Scientist: The target is a ubiquitin-like domain-containing protein from Percomorphaceae, possibly a single domain of it: MLIGSLFLSLFNLQGQKSTYDIRPNETVRNFKTKVQQREGVPADQQRLLYQSRQLEDGKLLSDYNIKALDTINMTGRLRGGFVLSLS

The starting design is a 93-residue minibinder: SEAEDIISGLRAALKERPDVDNDDIIQALEDKENPDIKLLARAFKRRSRRAKRKAKSKKQLRRLNRRVLKRALRDMERYSKNGGKLDESMLSD

This is the structural model for those sequences.
């Protein structure tokens, strides 16, 4: 089986883009650990969206059909019972 | 290996992104600790900048960017096959 890497981009909470190389069979949790190392946001506090779907820790990145250089957005958590950023 | 992982990523970008922005890939490569990878990334960056200056249209830029990305892939493949040793031809224009 070929083990390939994929480049993908993340927009952090400040709207800054950075690019990661990842393995498609990598878990979302492992990816969040890489993001924590660069961004300083604890992995268990990260909310990552791809095409409006929240990435779930127990799934593989390959479960989301992410293509090369697609973007993932870090978003804020729901606080106080309202949904952040519907506009 | 690190080079083989990068090769896989470059191949995927060529296959899946006809509109690739080489700057995104270059940033990821310049962040690597391996000085040989950094040198290869800098050559890639230099060629990418030249393509931007030469392009007269968005369509031509897309074609030139793909050519530059293909060169970066071939240089990385040669680096890997050469036992992780740089050759001046991998860094030249």
């Amino acid at each position: 089986m070929l083990i390939g890497s994929l480049f993908l981009s993340l927009f952090n909470l400040q709207g800054q883009k950075s690019t990661y190389d990842i393995r498609p069979n990598e878990t979302v949790r492992n990816f969040k650990t890489k993001v924590q190392q660069r961004e300083g946001v604890p992995a268990d506090q990260q909310r990552l969206l791809y095409q409006s779907r929240q990435l779930e820790d127990g799934k593989l990145l390959s479960d989301y059909n992410i293509k090369a250089l697609d973007t993932i957005n870090m978003t804020g958590r729901l606080r106080g019972g309202f949904v952040l950023s519907l506009s | 290996s690190e080079a083989e992982d990068i090769i896989s990523g470059l191949r995927a970008a060529l296959k899946e992104r006809p509109d690739v922005d080489n700057d995104d890939i270059i940033q990821a490569l310049e962040d690597k600790e391996n000085p040989d990878i950094k040198l290869l990334a800098r050559a890639f960056k230099r060629r990418s900048r030249r393509a931007k200056r030469k392009a007269k249209s968005k369509k031509q830029l897309r074609r030139l960017n793909r050519r530059v990305l293909k060169r970066a892939l071939r240089d990385m493949e040669r680096y890997s096959k050469n036992g992780g040793k740089l050759d001046e031809s991998m860094l030249s224009d």

How does it sit?

Colleague: Every structure and outcome here is computed, not measured. The binder's first two helices gather Leu10, Ile25, Ala28 and Leu29 around target Phe7. Binder Asp5, Arg17, Asp24, Asp31 and Lys32 form salt bridges with target Arg23, Asp70, Lys17, Arg38 and Asp21, respectively. This design is the reference until a candidate beats it.

Scientist: If Asp24 to Ser goes into the binder, is the complex more or less stable?

Colleague: Far less stable, by prediction. Asp24 pairs with target Lys17, and its backbone hydrogen-bonds to target Thr19. The serine candidate cannot be placed reliably, perhaps because this design needs the charge pair.

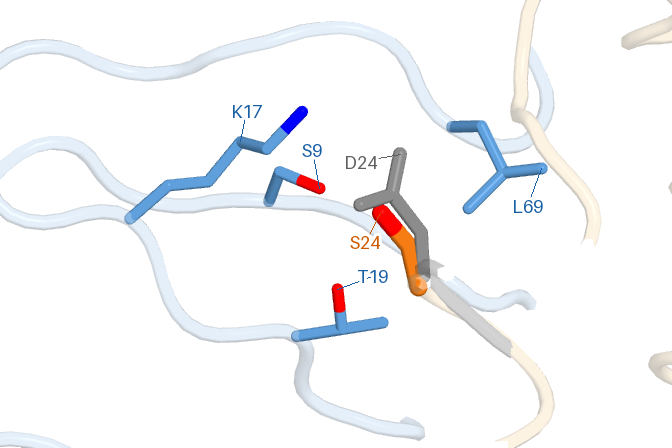
Asp24 to Ser is overlaid on the reference pose, with the old side chain gray, the new one orange, and target residues including Lys17 and Thr19 blue. Only one of the repeated predictions is pictured each time, with dashes for its possible hydrogen bonds; the discussion ignores those that don't recur across predictions.

Scientist: Does binding survive Asp24 to Glu intact?

Colleague: No, it is predicted to weaken. Glutamate keeps both the bridge to target Lys17 and the backbone bond to target Thr19, while binder Asp5 gains contact with target Ser5. The contacts don't explain the loss, though a longer side chain may cost more to hold still.

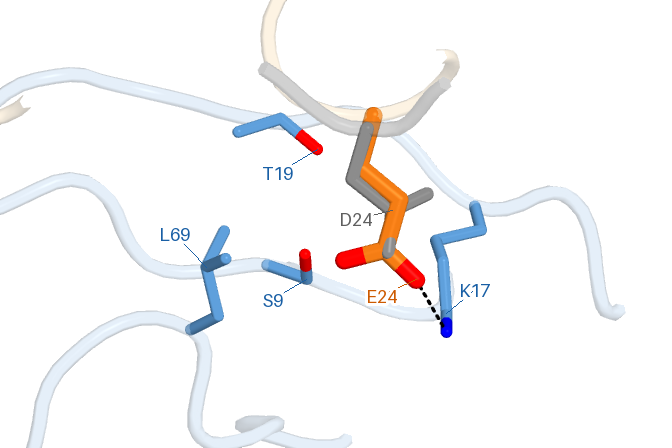
Asp24 to Glu is shown with target Lys17 and Thr19.

Scientist: Does Leu29 to Tyr bring stronger binding than the reference?

Colleague: No, modelled binding weakens. Leucine rests against target Phe7, whereas tyrosine finds no lasting contact. Its larger, polar-tipped ring probably fits poorly there. Binder Asp5 and Ser8 gain contacts with target Ser5, but Asp5 also nears the like charge of target Asp21.

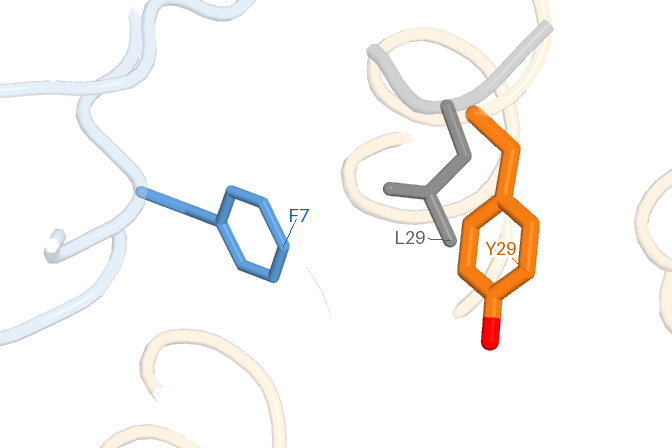
Leu29 to Tyr is shown with target Phe7.

Scientist: Does Lys32 to Tyr make a better or a worse binder?

Colleague: A far worse one, as computed. Lys32 reaches from a loop to pair with target Asp21. Neutral tyrosine cannot form that salt bridge, which may be why no dependable arrangement emerges.

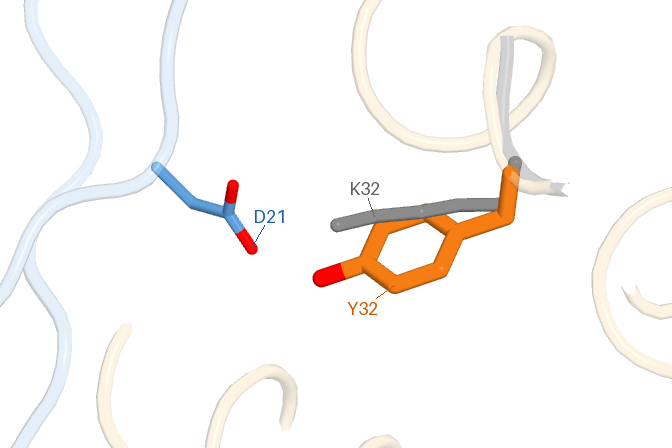
Lys32 to Tyr is overlaid on the reference pose with target Asp21.

Scientist: Relative to the reference, is the Asp5 to His candidate tighter or looser?

Colleague: Tighter, by prediction, and it becomes the reference. This first-helix position trades its salt bridge with target Arg23 for hydrogen bonds to target Ser5 and Arg23, and lies against the arginine. Binder Ser8 also settles against target Ser5. A ring offering both packing and hydrogen bonds seems to suit this loop surface.

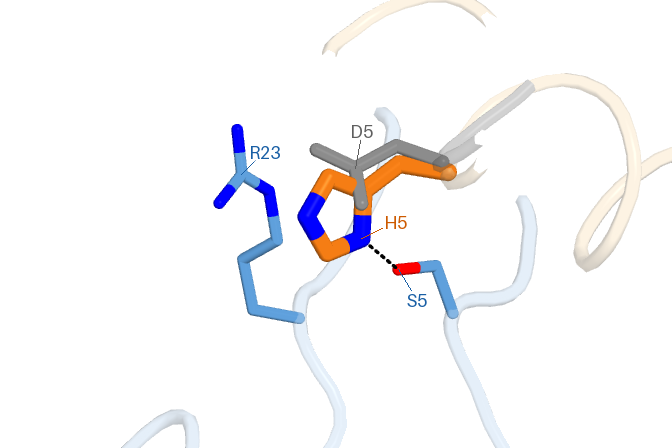
Asp5 to His is shown with target Ser5 and Arg23.

Scientist: What happens to affinity when Ala28 to Trp is introduced?

Colleague: Predicted affinity falls sharply. Alanine's methyl group nestles against target Phe7 and Thr19. Tryptophan leaves the docking uncertain, plausibly because its bulk holds the second helix away from those strands.

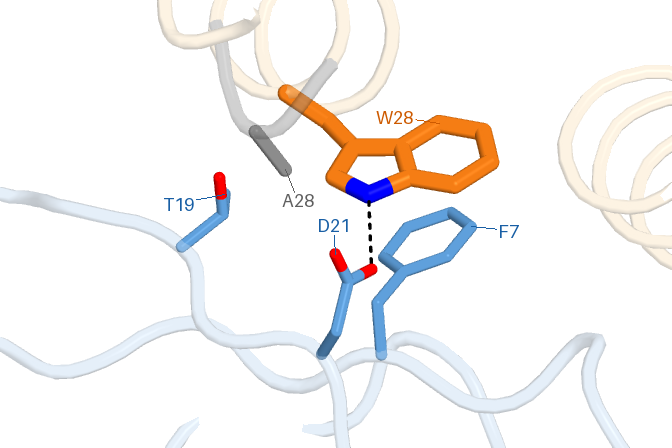
Ala28 to Trp is shown with target Phe7, Thr19 and Asp21.

Scientist: With His5 to Thr, Ser8 to Gln and Gln27 to Thr, is the complex more or less stable?

Colleague: Far less stable in the model. Thr5 touches target Ser5 but lacks histidine's hydrogen bonds. Gln8 only grazes target Gly4 and loses the bond to target Ser5's backbone. Thr27 gives up glutamine's bond to the backbone of target Thr19, and binder Asp24 loses its bond to that residue too. Both helices shed hydrogen bonds, so no single substitution takes the blame.

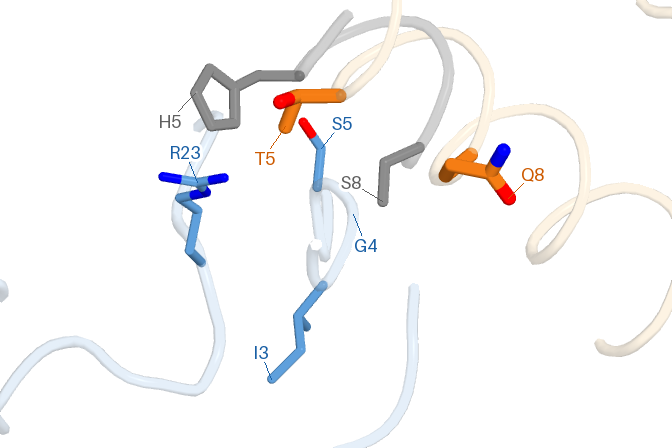
His5 to Thr and Ser8 to Gln are shown with target Gly4, Ser5 and Arg23.

Scientist: Does binding survive Ala13 to Leu, Asp24 to Ile and Gln27 to Tyr intact?

Colleague: No, it is expected to weaken greatly. In the reference, Ala13 skims target Ala68 and Leu69, Asp24 pairs with target Lys17, and Gln27 bonds to target Thr19. The candidate has no trustworthy placement. Added bulk and lost polar contacts could both contribute.

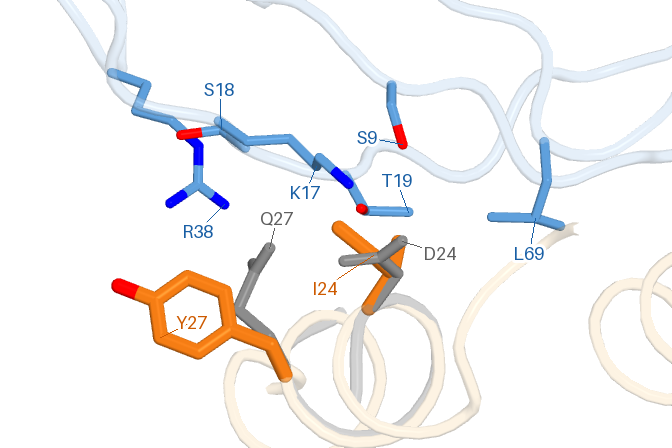
Asp24 to Ile and Gln27 to Tyr are overlaid on the reference pose with target Lys17, Ser18 and Thr19.

Scientist: Do Ala12 to Arg, Glu16 to Lys and Leu29 to Tyr bring stronger binding?

Colleague: No, computed binding is far weaker, with the geometry unresolved. Ala12 normally brushes target Ser5, Leu6 and Ala68, so arginine may be crowded. Lysine may disrupt Glu16's hydrogen bond to the backbone of target Ala68. Tyr29, beside target Phe7, is already unfavorable alone in the starting design.

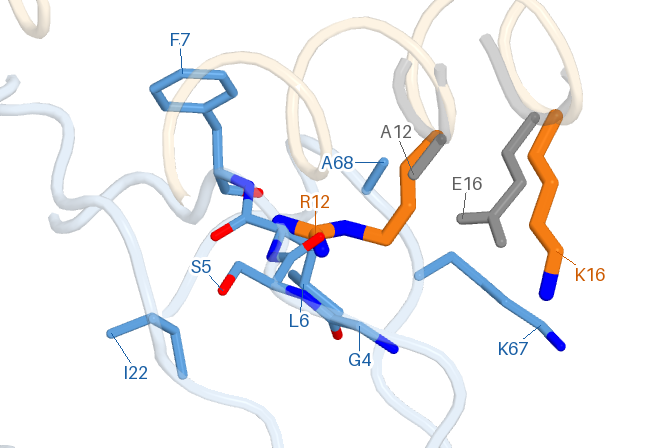
Ala12 to Arg and Glu16 to Lys are overlaid on the reference pose with target Ser5, Leu6, Lys67 and Ala68.

Scientist: Do Glu16 to His, Ile25 to Leu and Ala28 to Gly make a better or a worse binder?

Colleague: Far worse, by prediction, with no convincing fit. The original residues meet target Ala68, Phe7, Leu69 and Thr19. Leucine branches differently from isoleucine, glycine removes a methyl group and tends to loosen helices, and histidine may miss glutamate's hydrogen bond. Their effects can't be separated.

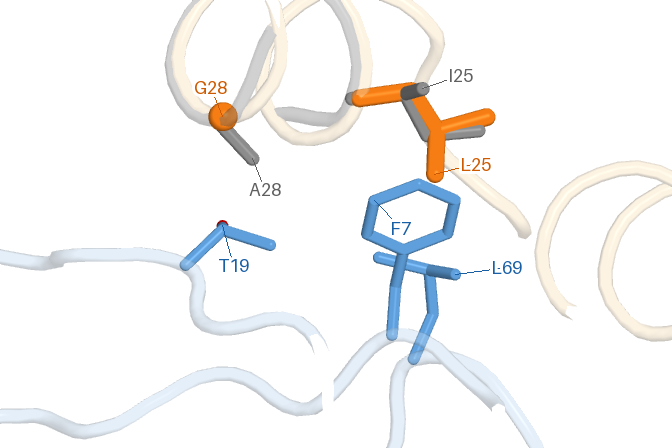
Ile25 to Leu and Ala28 to Gly are overlaid on the reference pose with target Phe7, Thr19 and Leu69.

Scientist: Is the Ala28 to Lys candidate tighter or looser than the reference?

Colleague: Much looser, as modelled, and its position is unclear. A long, charged side chain replaces the methyl against target Phe7 and Thr19. Since lysine and tryptophan both fare badly despite different chemistry, limited room is the likely reason.

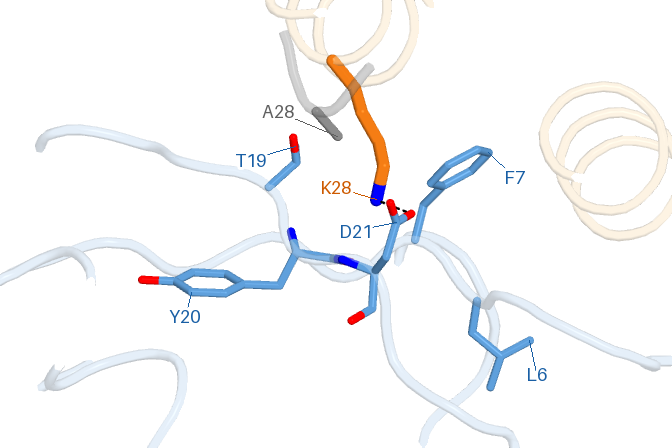
Ala28 to Lys is shown with target Phe7, Thr19 and Asp21.

Scientist: What happens to affinity with Ile25 to Ala, Leu29 to Gly and Asp31 to Glu?

Colleague: Computed affinity drops steeply, and no reliable complex emerges. Ile25 and Leu29 cover target Phe7, with Ile25 also reaching target Leu69, so shrinking them presumably strips away hydrophobic contact. Glutamate keeps the charge that pairs with target Arg38, but its own effect is unknown.

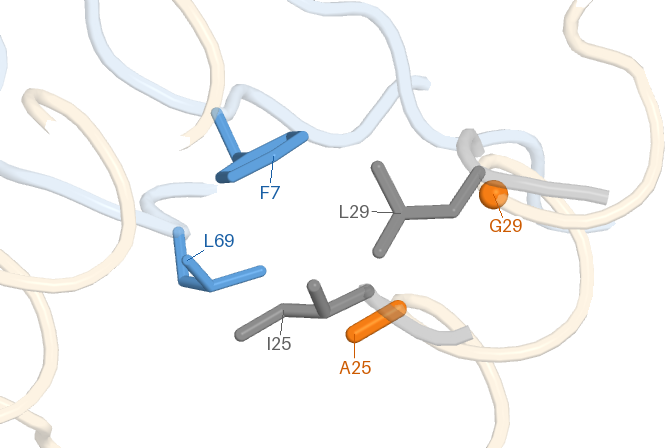
Ile25 to Ala and Leu29 to Gly are overlaid on the reference pose with target Phe7 and Leu69.

Scientist: If His5 to Asp, Arg17 to Tyr and Ser80 to His go in, is the complex more or less stable?

Colleague: Predicted stability is far lower, and the docking is doubtful. The first substitution undoes the earlier gain. The second removes an arginine that pairs with target Asp70 and hydrogen-bonds to the backbones of target Ala68 and Leu69, a combination tyrosine is unlikely to replace. Ser80, on the fourth helix, has no persistent target contact.

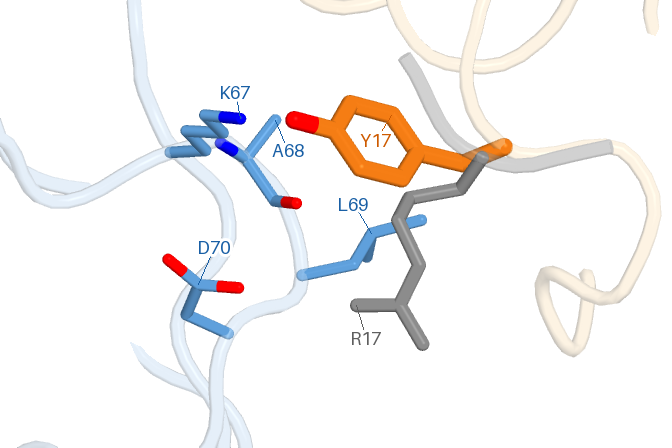
Arg17 to Tyr is shown with target Ala68, Leu69 and Asp70.

Scientist: Does binding survive Ile6 to Leu, Glu16 to Asp and Asp24 to Ser intact?

Colleague: Yes, and predicted binding improves greatly, so all three join His5 in the reference. Where Ile6 only brushes target Phe7, leucine lies against target Phe7 and Asp21. Asp16 keeps the bond to target Ala68's backbone. Ser24 rests on target Thr19, giving up the hydrogen bond there and the bridge to target Lys17. Binder His5 gains contacts with target Asp21 and Ile22, while binder Ser8 and Gly9 lose some around target Gly4 and Ser5.

Ser24 alone is very unfavorable in the starting design, so context matters. Better first-helix packing may compensate, and the binder's own Asp21 pairs with target Lys17 here, but no substitution can be credited individually.

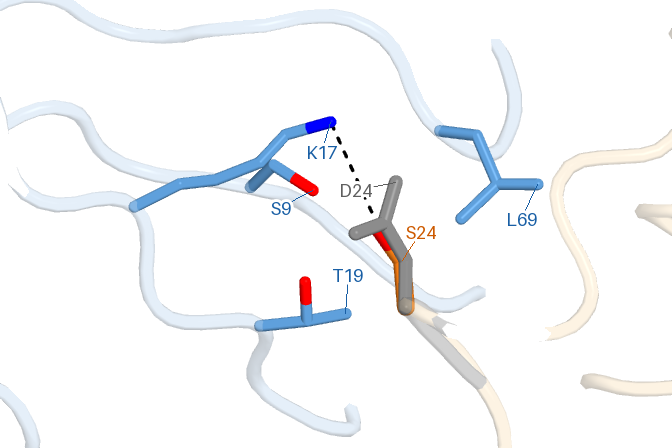
Asp24 to Ser is shown with target Lys17 and Thr19.

Scientist: Do His5 to Glu, Ser24 to Tyr and Ile25 to Phe bring stronger binding?

Colleague: No, modelled binding weakens greatly, without a clear binding orientation. Glutamate may be repelled by target Asp21, which His5 hydrogen-bonds to. The two aromatic rings may also crowd the places where Ser24 meets target Thr19 and Ile25 meets target Phe7 and Leu69.

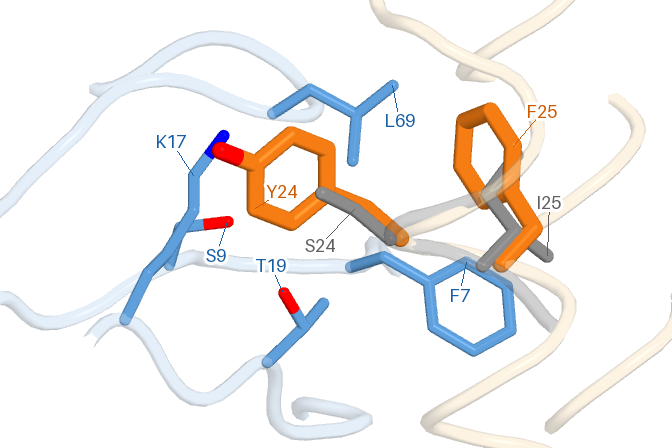
Ser24 to Tyr and Ile25 to Phe are overlaid on the reference pose with target Phe7, Thr19 and Leu69.

Scientist: Does Ile25 to Glu make a better or a worse binder?

Colleague: A far worse one in the prediction, which cannot settle on a placement. Isoleucine spans target Phe7 and Leu69, and burying a charge between those nonpolar side chains is probably costly.

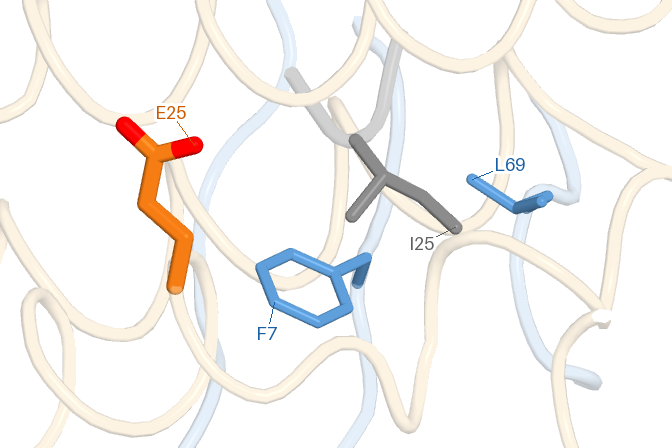
Ile25 to Glu is overlaid on the reference pose with target Phe7 and Leu69.

Scientist: Is the Gly9 to Asn candidate tighter or looser?

Colleague: Looser, as computed. Glycine lightly touches target Ser5, Leu6 and Phe7. Asparagine adds hydrogen bonds to that serine and the leucine's backbone, and presses against the leucine and phenylalanine. These gains don't explain the result, though a side chain here may strain the helix's close approach.

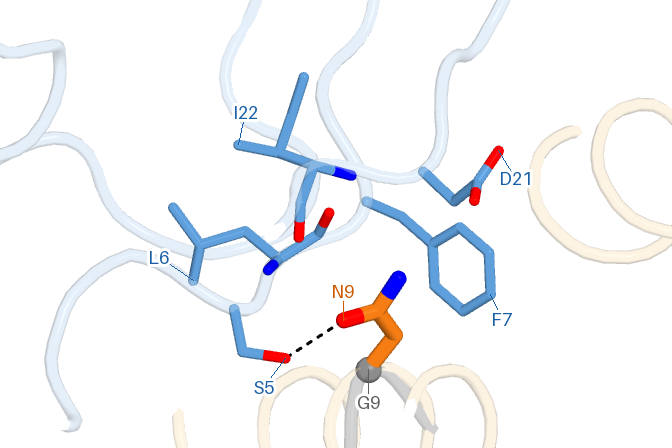
Gly9 to Asn is shown with target Ser5, Leu6 and Phe7.

Scientist: Which design is best overall?

Colleague: The one carrying Asp5 to His, Ile6 to Leu, Glu16 to Asp and Asp24 to Ser. It is predicted to bind far better than the start, with a confidently modelled interface: SEAEHLISGLRAALKDRPDVDNDSIIQALEDKENPDIKLLARAFKRRSRRAKRKAKSKKQLRRLNRRVLKRALRDMERYSKNGGKLDESMLSD

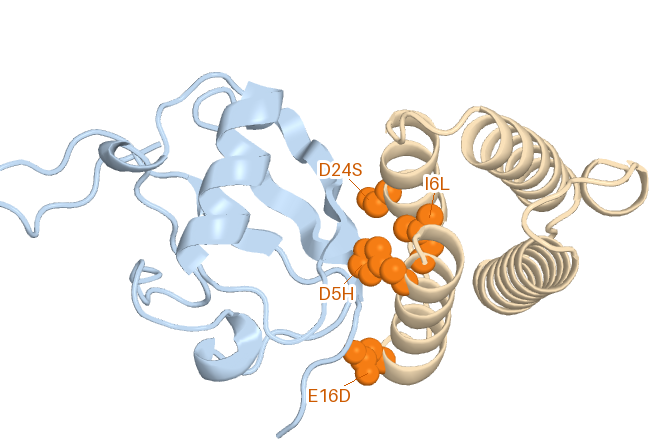
The final complex shows the target in pale blue, the binder in pale orange, and side chains that differ from the start as orange spheres.

Scientist: What does this target want from a binder?

Colleague: The predictions favor a snug aliphatic patch around target Phe7, made of binder Leu6, Leu10, Ile25 and Leu29, with small residues at Ala28 and Gly9. Around it they favor His5 for packing and hydrogen bonds, and Lys32 opposite target Asp21. The best design also pairs binder Arg17, Asp21 and Asp31 with target Asp70, Lys17 and Arg38, and bonds Asp16 and Gln27 to the target backbone, though no candidate isolates those roles.

In the binder, the predictions argue against bulk at 28, an acid at 25, tyrosine at 29 or 32, and asparagine at 9 despite its extra contacts. At 24 they favor a short polar side chain, with serine succeeding only alongside the other retained substitutions.